# Nanobody variants against a Patescibacteria nucleotidyltransferase

Target, a nucleotidyltransferase from the Patescibacteria group, possibly a single domain: MKRNPKLFIADIFESIELIEKHINGLTYNEFLKDITAQDAVIRRFEIIGEATKNVPDYIKQEHMQIPWKQMAGMRDMLTHEYFGIVTKRIWDTIKKDLPKLKKQIEKILEEFKIS

Starting nanobody, numbered sequentially rather than by an antibody scheme: QVQLVESGGGLVQAGDSLRLSCAASGRTFSTYYMGWFRQALGKEREFVAVIDWSDGWTYYTDSVKGRFTISRDNAKNTVYLQMNSLKPEDTAVYYCARLQLEDENGWDLGPLKTYWGQGTQVTVSS

Backbone model:
């Protein structure tokens, strides 16, 4: 069985775009109260995790600055009864980490177009 | 390897104020939170307040909003809980907690490990 690695990278990119859409125009306090947006974002992180597991090692080695291991492991959204902390951690990842990842993933997709 | 030492508990009357302190050692790493939990006699331990050490974001349980304030002193590696307008319902053992990533690499969404202090008794008489 052979799958085109471009499809997994595209799934990651699409999921990032959908996360951005789901939180567009929200403040953190609004996100904290919006269960629908939270669930949608969590689902997209799960899809990113599954797609990442299928990305070939040679791509990961060419892009070692991307946190592939952590991305692949993000199916267990942790952790505890500490209301608000899980949501804050998700929000911080979206605001602090996701913009850089989006550019890195887009670069990989562009490499497929050239080759 | 994380040690938490609480102080500041005691017996007070309703309406009084108390300030709890928790000094932490074993300072390490990238994403962590410190907080306060409490356990009243015969009840389960419940969340009170938390502060994100990196940016100072705070969150409180509803019953203490406006009365309690969590704060930090980065130089002393210490978290505080200022408890104003105390009520008999606030009577409990108060526990300091540190929640931190076991793995410093990568994303903020990894599991957090919780380290507990031994607790300090707060008793509010009517």
């Amino acid at each position: 069985m052979k799958r085109n690695p471009k499809l997994f990278i595209a799934d990651i990119f699409e999921s990032i775009e959908l996360i951005e859409k789901h939180i567009n125009g929200l403040t953190y306090n609004e996100f904290l109260k919006d269960i629908t947006a939270q669930d949608a974002v969590i689902r997209r992180f799960e899809i990113i995790g599954e797609a990442t597991k299928n990305v070939p090692d040679y791509i990961k080695q060419e892009h070692m600055q991307i946190p592939w291991k952590q991305m692949a492991g993000m199916r267990d959204m942790l952790t505890h009864e500490y209301f608000g902390i899980v949501t804050k951690r998700i929000w911080d990842t979206i605001k602090k980490d996701l913009p850089k990842l989006k550019k890195q993933i887009e670069k990989i997709l562009e490499e497929f177009k050239i080759s | 390897q994380v040690q938490l030492v609480e102080s500041g508990g005691g017996l007070v009357q309703a309406g009084d104020s108390l300030r709890l302190s928790c000094a932490a050692s074993g300072r390490t790493f990238s994403t962590y939170y410190m907080g306060w939990f409490r356990q009243a006699l015969g009840k389960e331990r419940e969340f009170v307040a938390v502060i994100d050490w990196s940016d100072g974001w705070t969150y409180y349980t509803d019953s203490v909003k406006g009365r309690f304030t969590i704060s930090r002193d980065n130089a002393k590696n210490t978290v505080y809980l200022q408890m104003n307008s105390l009520k008999p319902e606030d009577t409990a053992v108060y526990y300091c907690a540190r929640l931190q990533l076991e793995d410093e690499n990568g994303w903020d969404l990894g599991p957090l490990k919780t380290y507990w202090g031994q607790g300090t008794q707060v008793t509010v008489s009517s």

The site comprised a helical surface of the target, including Met74, Lys88, Arg89, Thr93 and Asp97, and a loop bearing Tyr82, Phe83 and Ile85. The nanobody's CDR3 lay against the helices, its CDR2 aspartates paired with Lys88, and its CDRs and framework both met the loop. All structures and effects described here were computed by a model, and none was confirmed experimentally.

## 1. L112K

With L112K in CDR3, computed binding went down. Leu112 had packed against the target's Arg89, whereas lysine found no stable partner. The pose shifted, making some new contacts but breaking the backbone hydrogen bond from the binder's Gly110 to Arg89. A cation was probably a poor substitute for a hydrophobic group beside arginine.

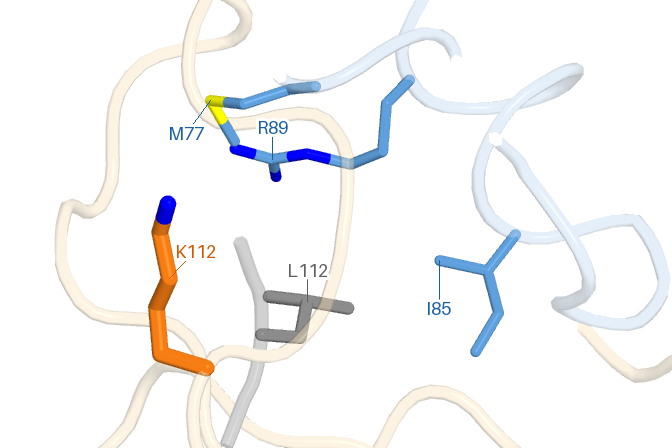
L112K near the target's Met77, Ile85 and Arg89, with the old side chain gray, the new one orange and target residues blue. Here and below, any dashes link polar atoms that lie close in one sampled model; only those that persist from model to model count as bonds in the text.

## 2. G106L

G106L, also in CDR3, was predicted to be neutral. Glycine had only grazed the target's Gln70, while leucine formed a backbone hydrogen bond to Thr93. The binder's Asn105 and Trp107 gained packing, but Leu109 lost its contact with the target's Thr93, so the changes may have cancelled out.

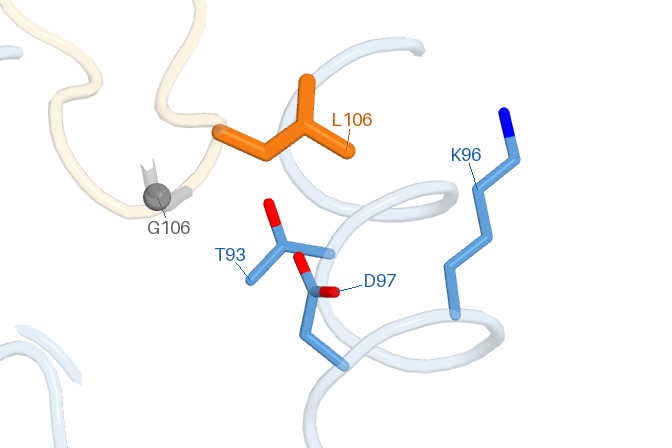
G106L with the target's Thr93, Lys96 and Asp97, the old binder overlaid on the new pose.

## 3. D52T+L109T

The modelled interface deteriorated sharply with D52T+L109T. In CDR2, Asp52 had formed a salt bridge with the target's Lys88; in CDR3, Leu109 had nestled among the target's Phe45, Met74, Met77 and Ile90. Threonine offers neither the charge nor the hydrophobic reach, but the variant had no reliable pose, and the two effects could not be separated.

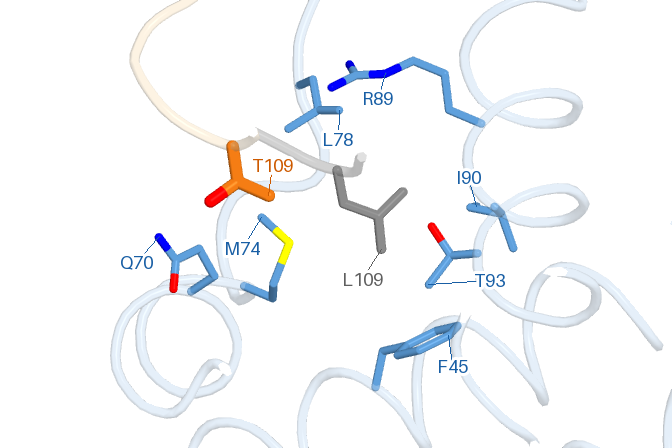
L109T overlaid on the earlier pose, among the target's Phe45, Gln70, Met74, Leu78, Arg89, Ile90 and Thr93.

## 4. L112D

The L112D variant was predicted to bind more weakly. Aspartate might have paired with the target's Arg89, yet it made no lasting contact. Since both charges had now fared worse, the likely cost was the loss of leucine's nonpolar packing.

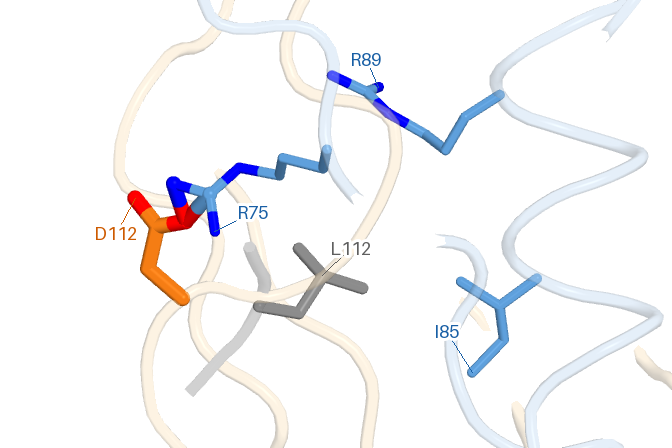
L112D near the target's Arg75, Ile85 and Arg89.

## 5. L109F

L109F raised computed binding and became the running best. The ring kept leucine's contacts with the target's Met74, Met77 and Thr93, but exchanged Phe45, Arg89 and Ile90 for Pro67, Gln70, Met71 and Asp97. The binder's Trp107 moved off Met71 and Thr93 to meet Asp97 and Lys100, and its Asp108 gained a backbone hydrogen bond to Asp97. A broad aromatic face apparently suited this methionine-rich patch.

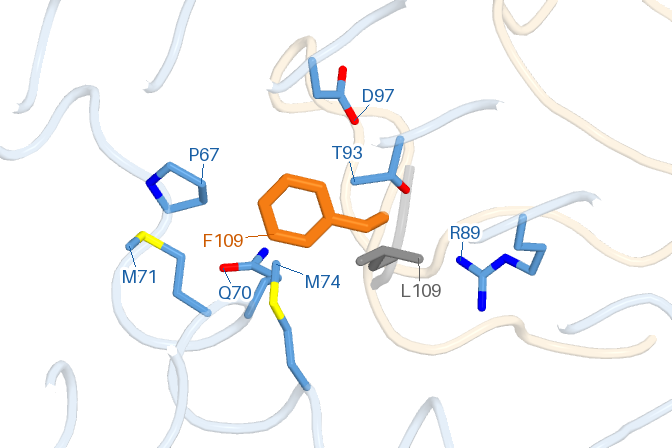
L109F with the target's Pro67, Gln70, Met71, Met74, Arg89, Thr93 and Asp97, the old binder overlaid on the new pose.

## 6. D55Y

D55Y in CDR2 was predicted to be strongly deleterious. Asp55 had formed a salt bridge with the target's Lys88, while tyrosine merely brushed Lys96. That ion pair evidently mattered more than any repulsion from the target's nearby Asp92.

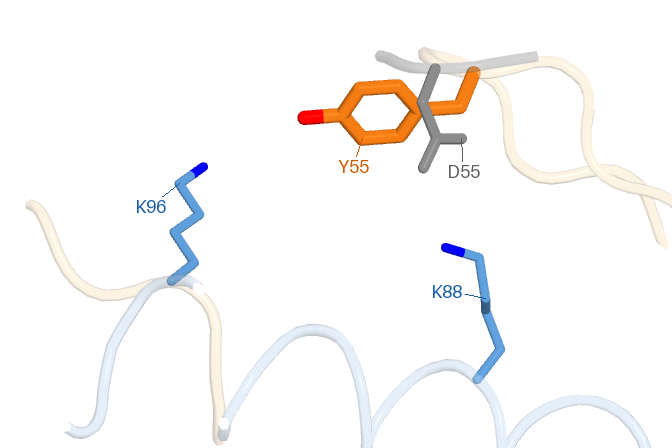
D55Y beside the target's Lys88 and Lys96.

## 7. T31N+D108H

With T31N+D108H the modelled interface improved, and both replacements were carried forward. CDR1 position 31 had no consistent target contact before or after. In CDR3, Asp108 had sat close to the like-charged Asp97 of the target. Histidine kept the backbone hydrogen bond, added another hydrogen bond to Asp97 and packed against Lys96, which now also paired with the binder's Asp55. Relief of repulsion is a plausible explanation, although neither replacement was tested alone.

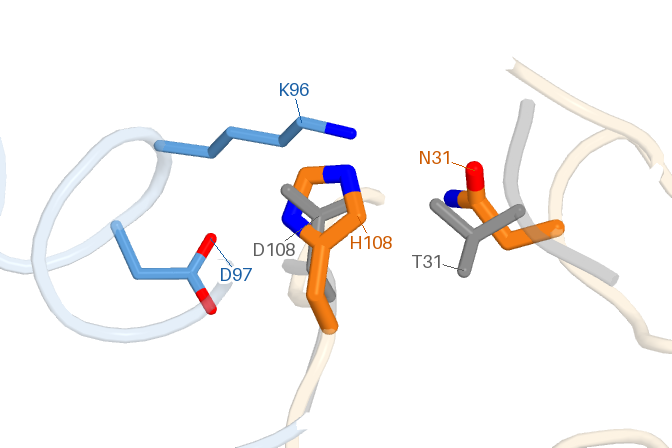
D108H and T31N, shown with the target's Lys96 and Asp97.

## 8. Y33R+G110D

Computed binding fell steeply with Y33R+G110D. In CDR1, Tyr33 had packed on the target's Ile85 and Arg89; arginine kept Ile85 and formed a salt bridge with Asp92, but came close to the positive Lys88. Asp110 retained glycine's backbone hydrogen bond to the target's Arg89 and added a hydrogen bond to Gln70. Meanwhile the binder's Asp55 lost its bridge to Lys96. Either new charge might have been responsible.

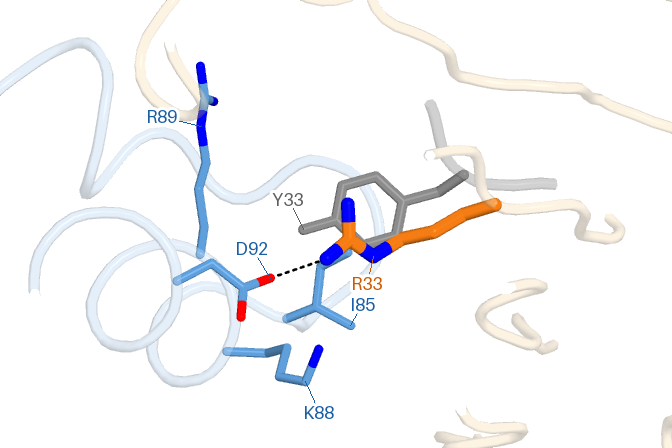
Y33R among the target's Ile85, Lys88, Arg89 and Asp92.

## 9. F109Y+L112A

F109Y+L112A was predicted to bind much more weakly. Tyrosine left the target's Pro67, Gln70, Met71 and Asp97 and settled toward Phe45, Arg89 and Ile90, much as the original leucine had. Alanine gave up Leu112's packing on the target's Arg89. A hydroxyl in nonpolar surroundings and the shortened side chain could each have contributed.

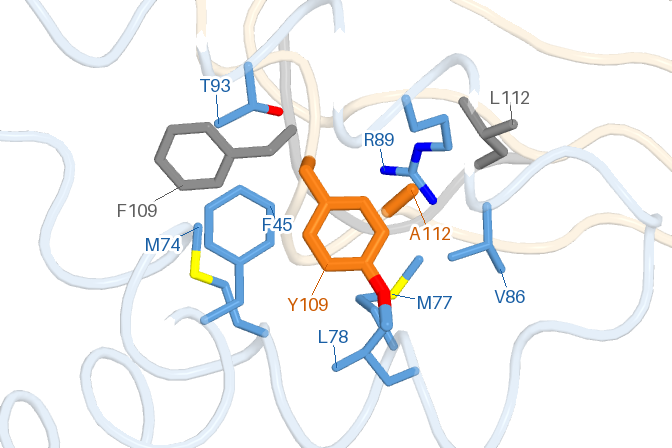
F109Y and L112A with the target's Phe45, Met74, Met77, Leu78, Val86, Arg89 and Thr93.

## 10. L101P

L101P in CDR3 was predicted to be beneficial and joined the running best. The binder's Leu101 had scarcely reached the target's Arg89, and proline made no persistent contact, so the contacts did not explain the gain. Proline restricts the backbone and may have steadied the loop.

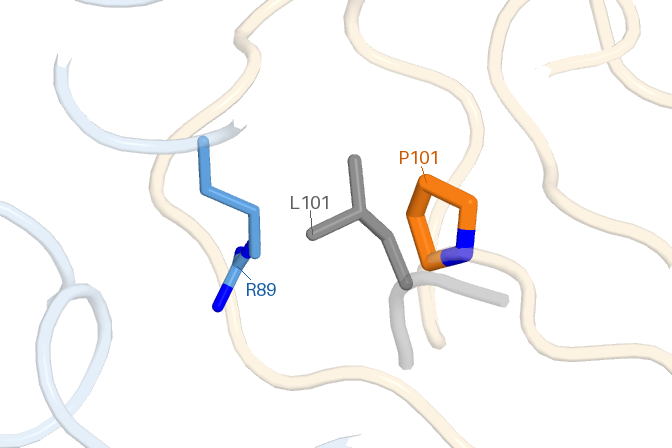
L101P near the target's Arg89.

## 11. D55Y

On this newer background, D55Y made the modelled interface deteriorate markedly. Asp55 had by now bridged both Lys88 and Lys96 of the target. Tyrosine packed against Lys96 but could replace neither ion pair, again suggesting that the negative charge was what counted.

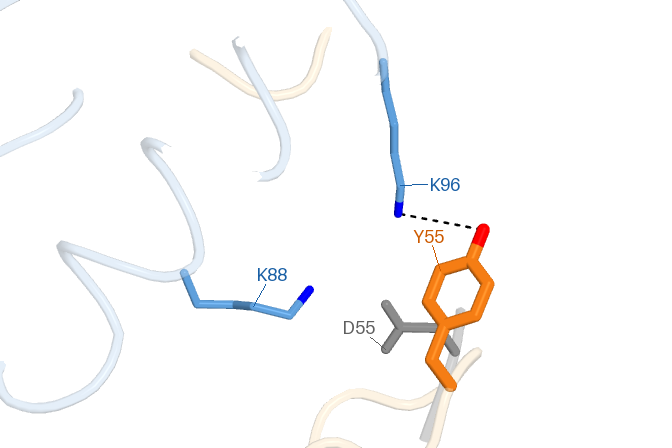
D55Y with the target's Lys88 and Lys96.

## 12. G106S

G106S sent computed binding far down. Glycine had lightly touched the target's Asp97, and serine made no steady contact, too small a difference to explain the result. The remodelled CDR3 may have needed glycine's backbone freedom, but this is uncertain, because the larger leucine had been tolerated in the starting loop.

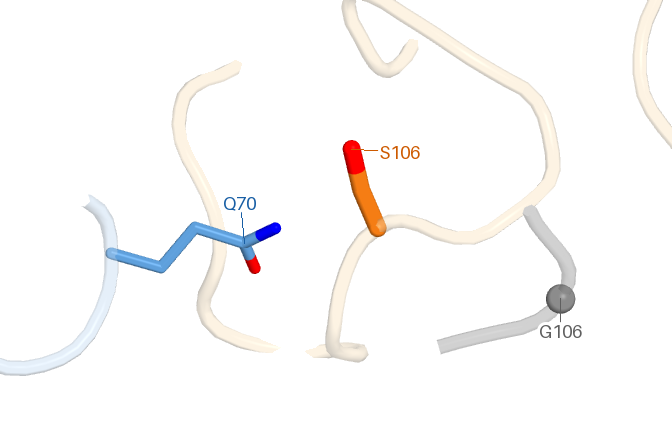
G106S near the target's Gln70, the old binder overlaid on the new pose.

## 13. Y33I

The Y33I variant was predicted to bind more weakly. Tyrosine had rested against the target's Ile85, which the shorter isoleucine hardly reached, and the binder's Leu99 lost its packing on the target's Tyr82. Hydrophobicity alone seemed insufficient without the ring's reach and shape.

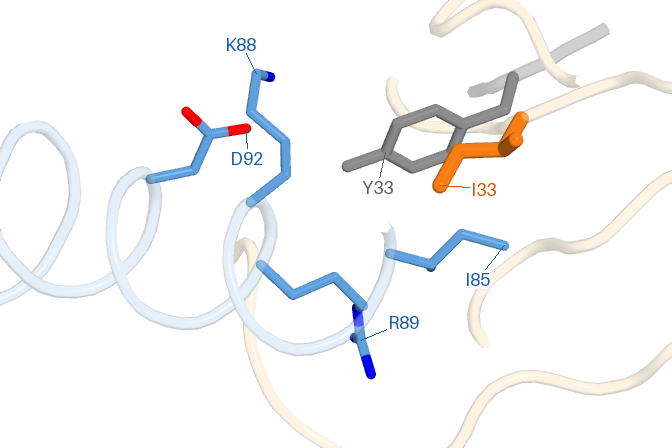
Y33I among the target's Ile85, Lys88, Arg89 and Asp92.

## 14. F109M

F109M was predicted to be highly deleterious. Methionine kept the target's Met74, Leu78 and Thr93, but traded Pro67, Gln70, Met71 and Asp97 for Arg89 and Ile90. The binder's Trp107 slid back toward Met71 and Thr93 and lost Lys100. Leucine and tyrosine had given similar arrangements, suggesting that phenylalanine's advantage lay in where it sat and how it placed its neighbour.

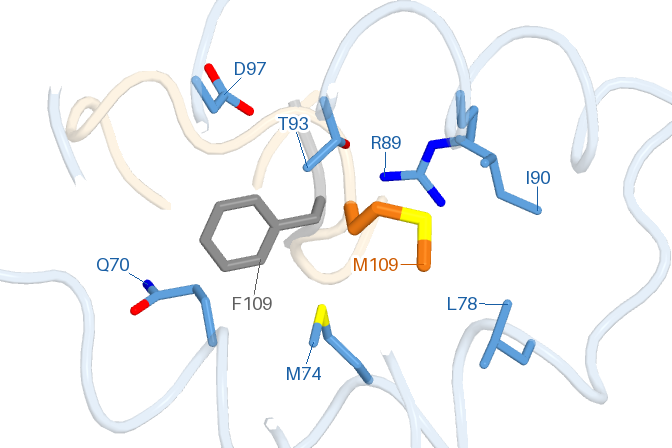
F109M among the target's Gln70, Met74, Leu78, Arg89, Ile90, Thr93 and Asp97.

## 15. V50T

V50T in CDR2 left computed binding essentially unchanged, and valine was retained. It had packed on the target's Ile85, whereas the similarly shaped threonine packed on Phe83 and hydrogen-bonded to its backbone. The exchange appeared to be an even one.

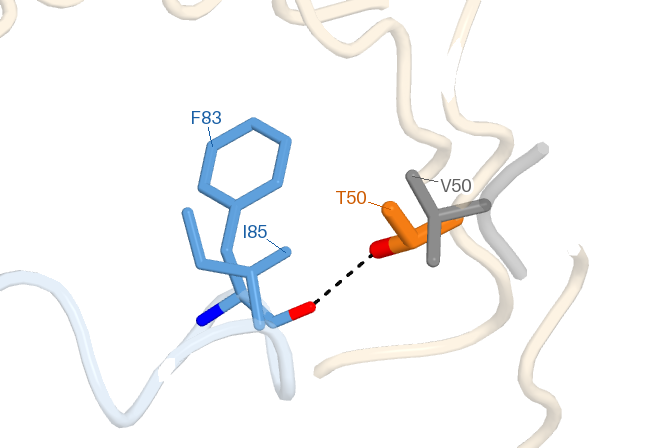
V50T beside the target's Phe83 and Ile85.

## 16. G110A

With G110A, the modelled interface deteriorated. Alanine preserved the backbone hydrogen bond to the target's Arg89, so no lost contact accounted for the decline. The added methyl may have crowded the site or strained the CDR3 backbone.

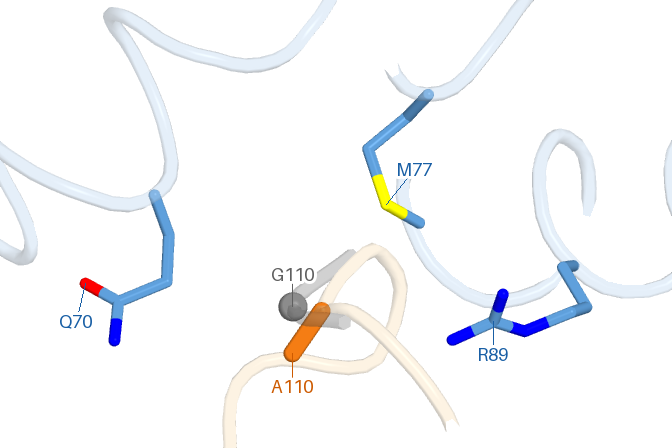
G110A near the target's Gln70, Met77 and Arg89.

## The final design and the target's preferences

The best design overall carried T31N+L101P+D108H+L109F. It had a confidently modelled interface and was predicted to bind far more tightly than the starting nanobody.

Final sequence: QVQLVESGGGLVQAGDSLRLSCAASGRTFSNYYMGWFRQALGKEREFVAVIDWSDGWTYYTDSVKGRFTISRDNAKNTVYLQMNSLKPEDTAVYYCARLQPEDENGWHFGPLKTYWGQGTQVTVSS

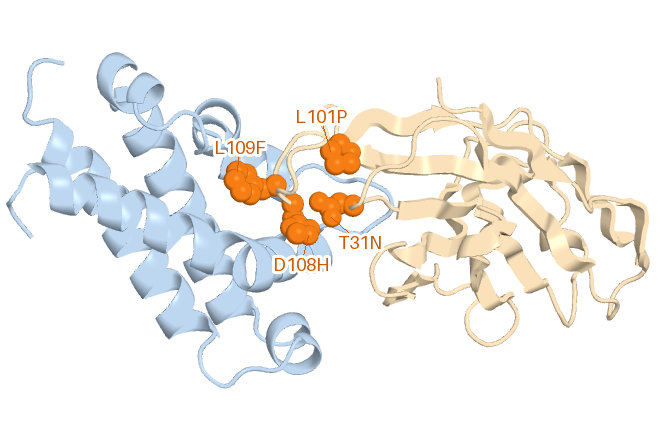
The final complex, with the target pale blue, the binder pale orange and side chains that differ from the start as orange spheres.

The predictions favored phenylalanine at binder position 109, against the target's Pro67, Met71 and Met74, with the binder's Trp107 alongside. Leucine and methionine did less well, as did variants containing tyrosine or threonine there. Facing the target's Lys88 and Lys96, they favored acidic side chains, clearly at binder position 55 and less certainly at 52. Opposite the target's Asp97, a hydrogen-bonding histidine at 108 appeared preferable to aspartate, though it arrived together with Asn31.

Elsewhere, the predictions favored the binder's Tyr33 against the target's Ile85, and its Leu112 against Arg89. Within CDR3 they preferred proline at 101 and glycine at 110 and, in the later designs, at 106, while CDR2 position 50 accepted valine or threonine. They argued against charging position 112, removing the charge at 55, or assuming that an extra hydrogen bond or salt bridge would by itself improve the interface.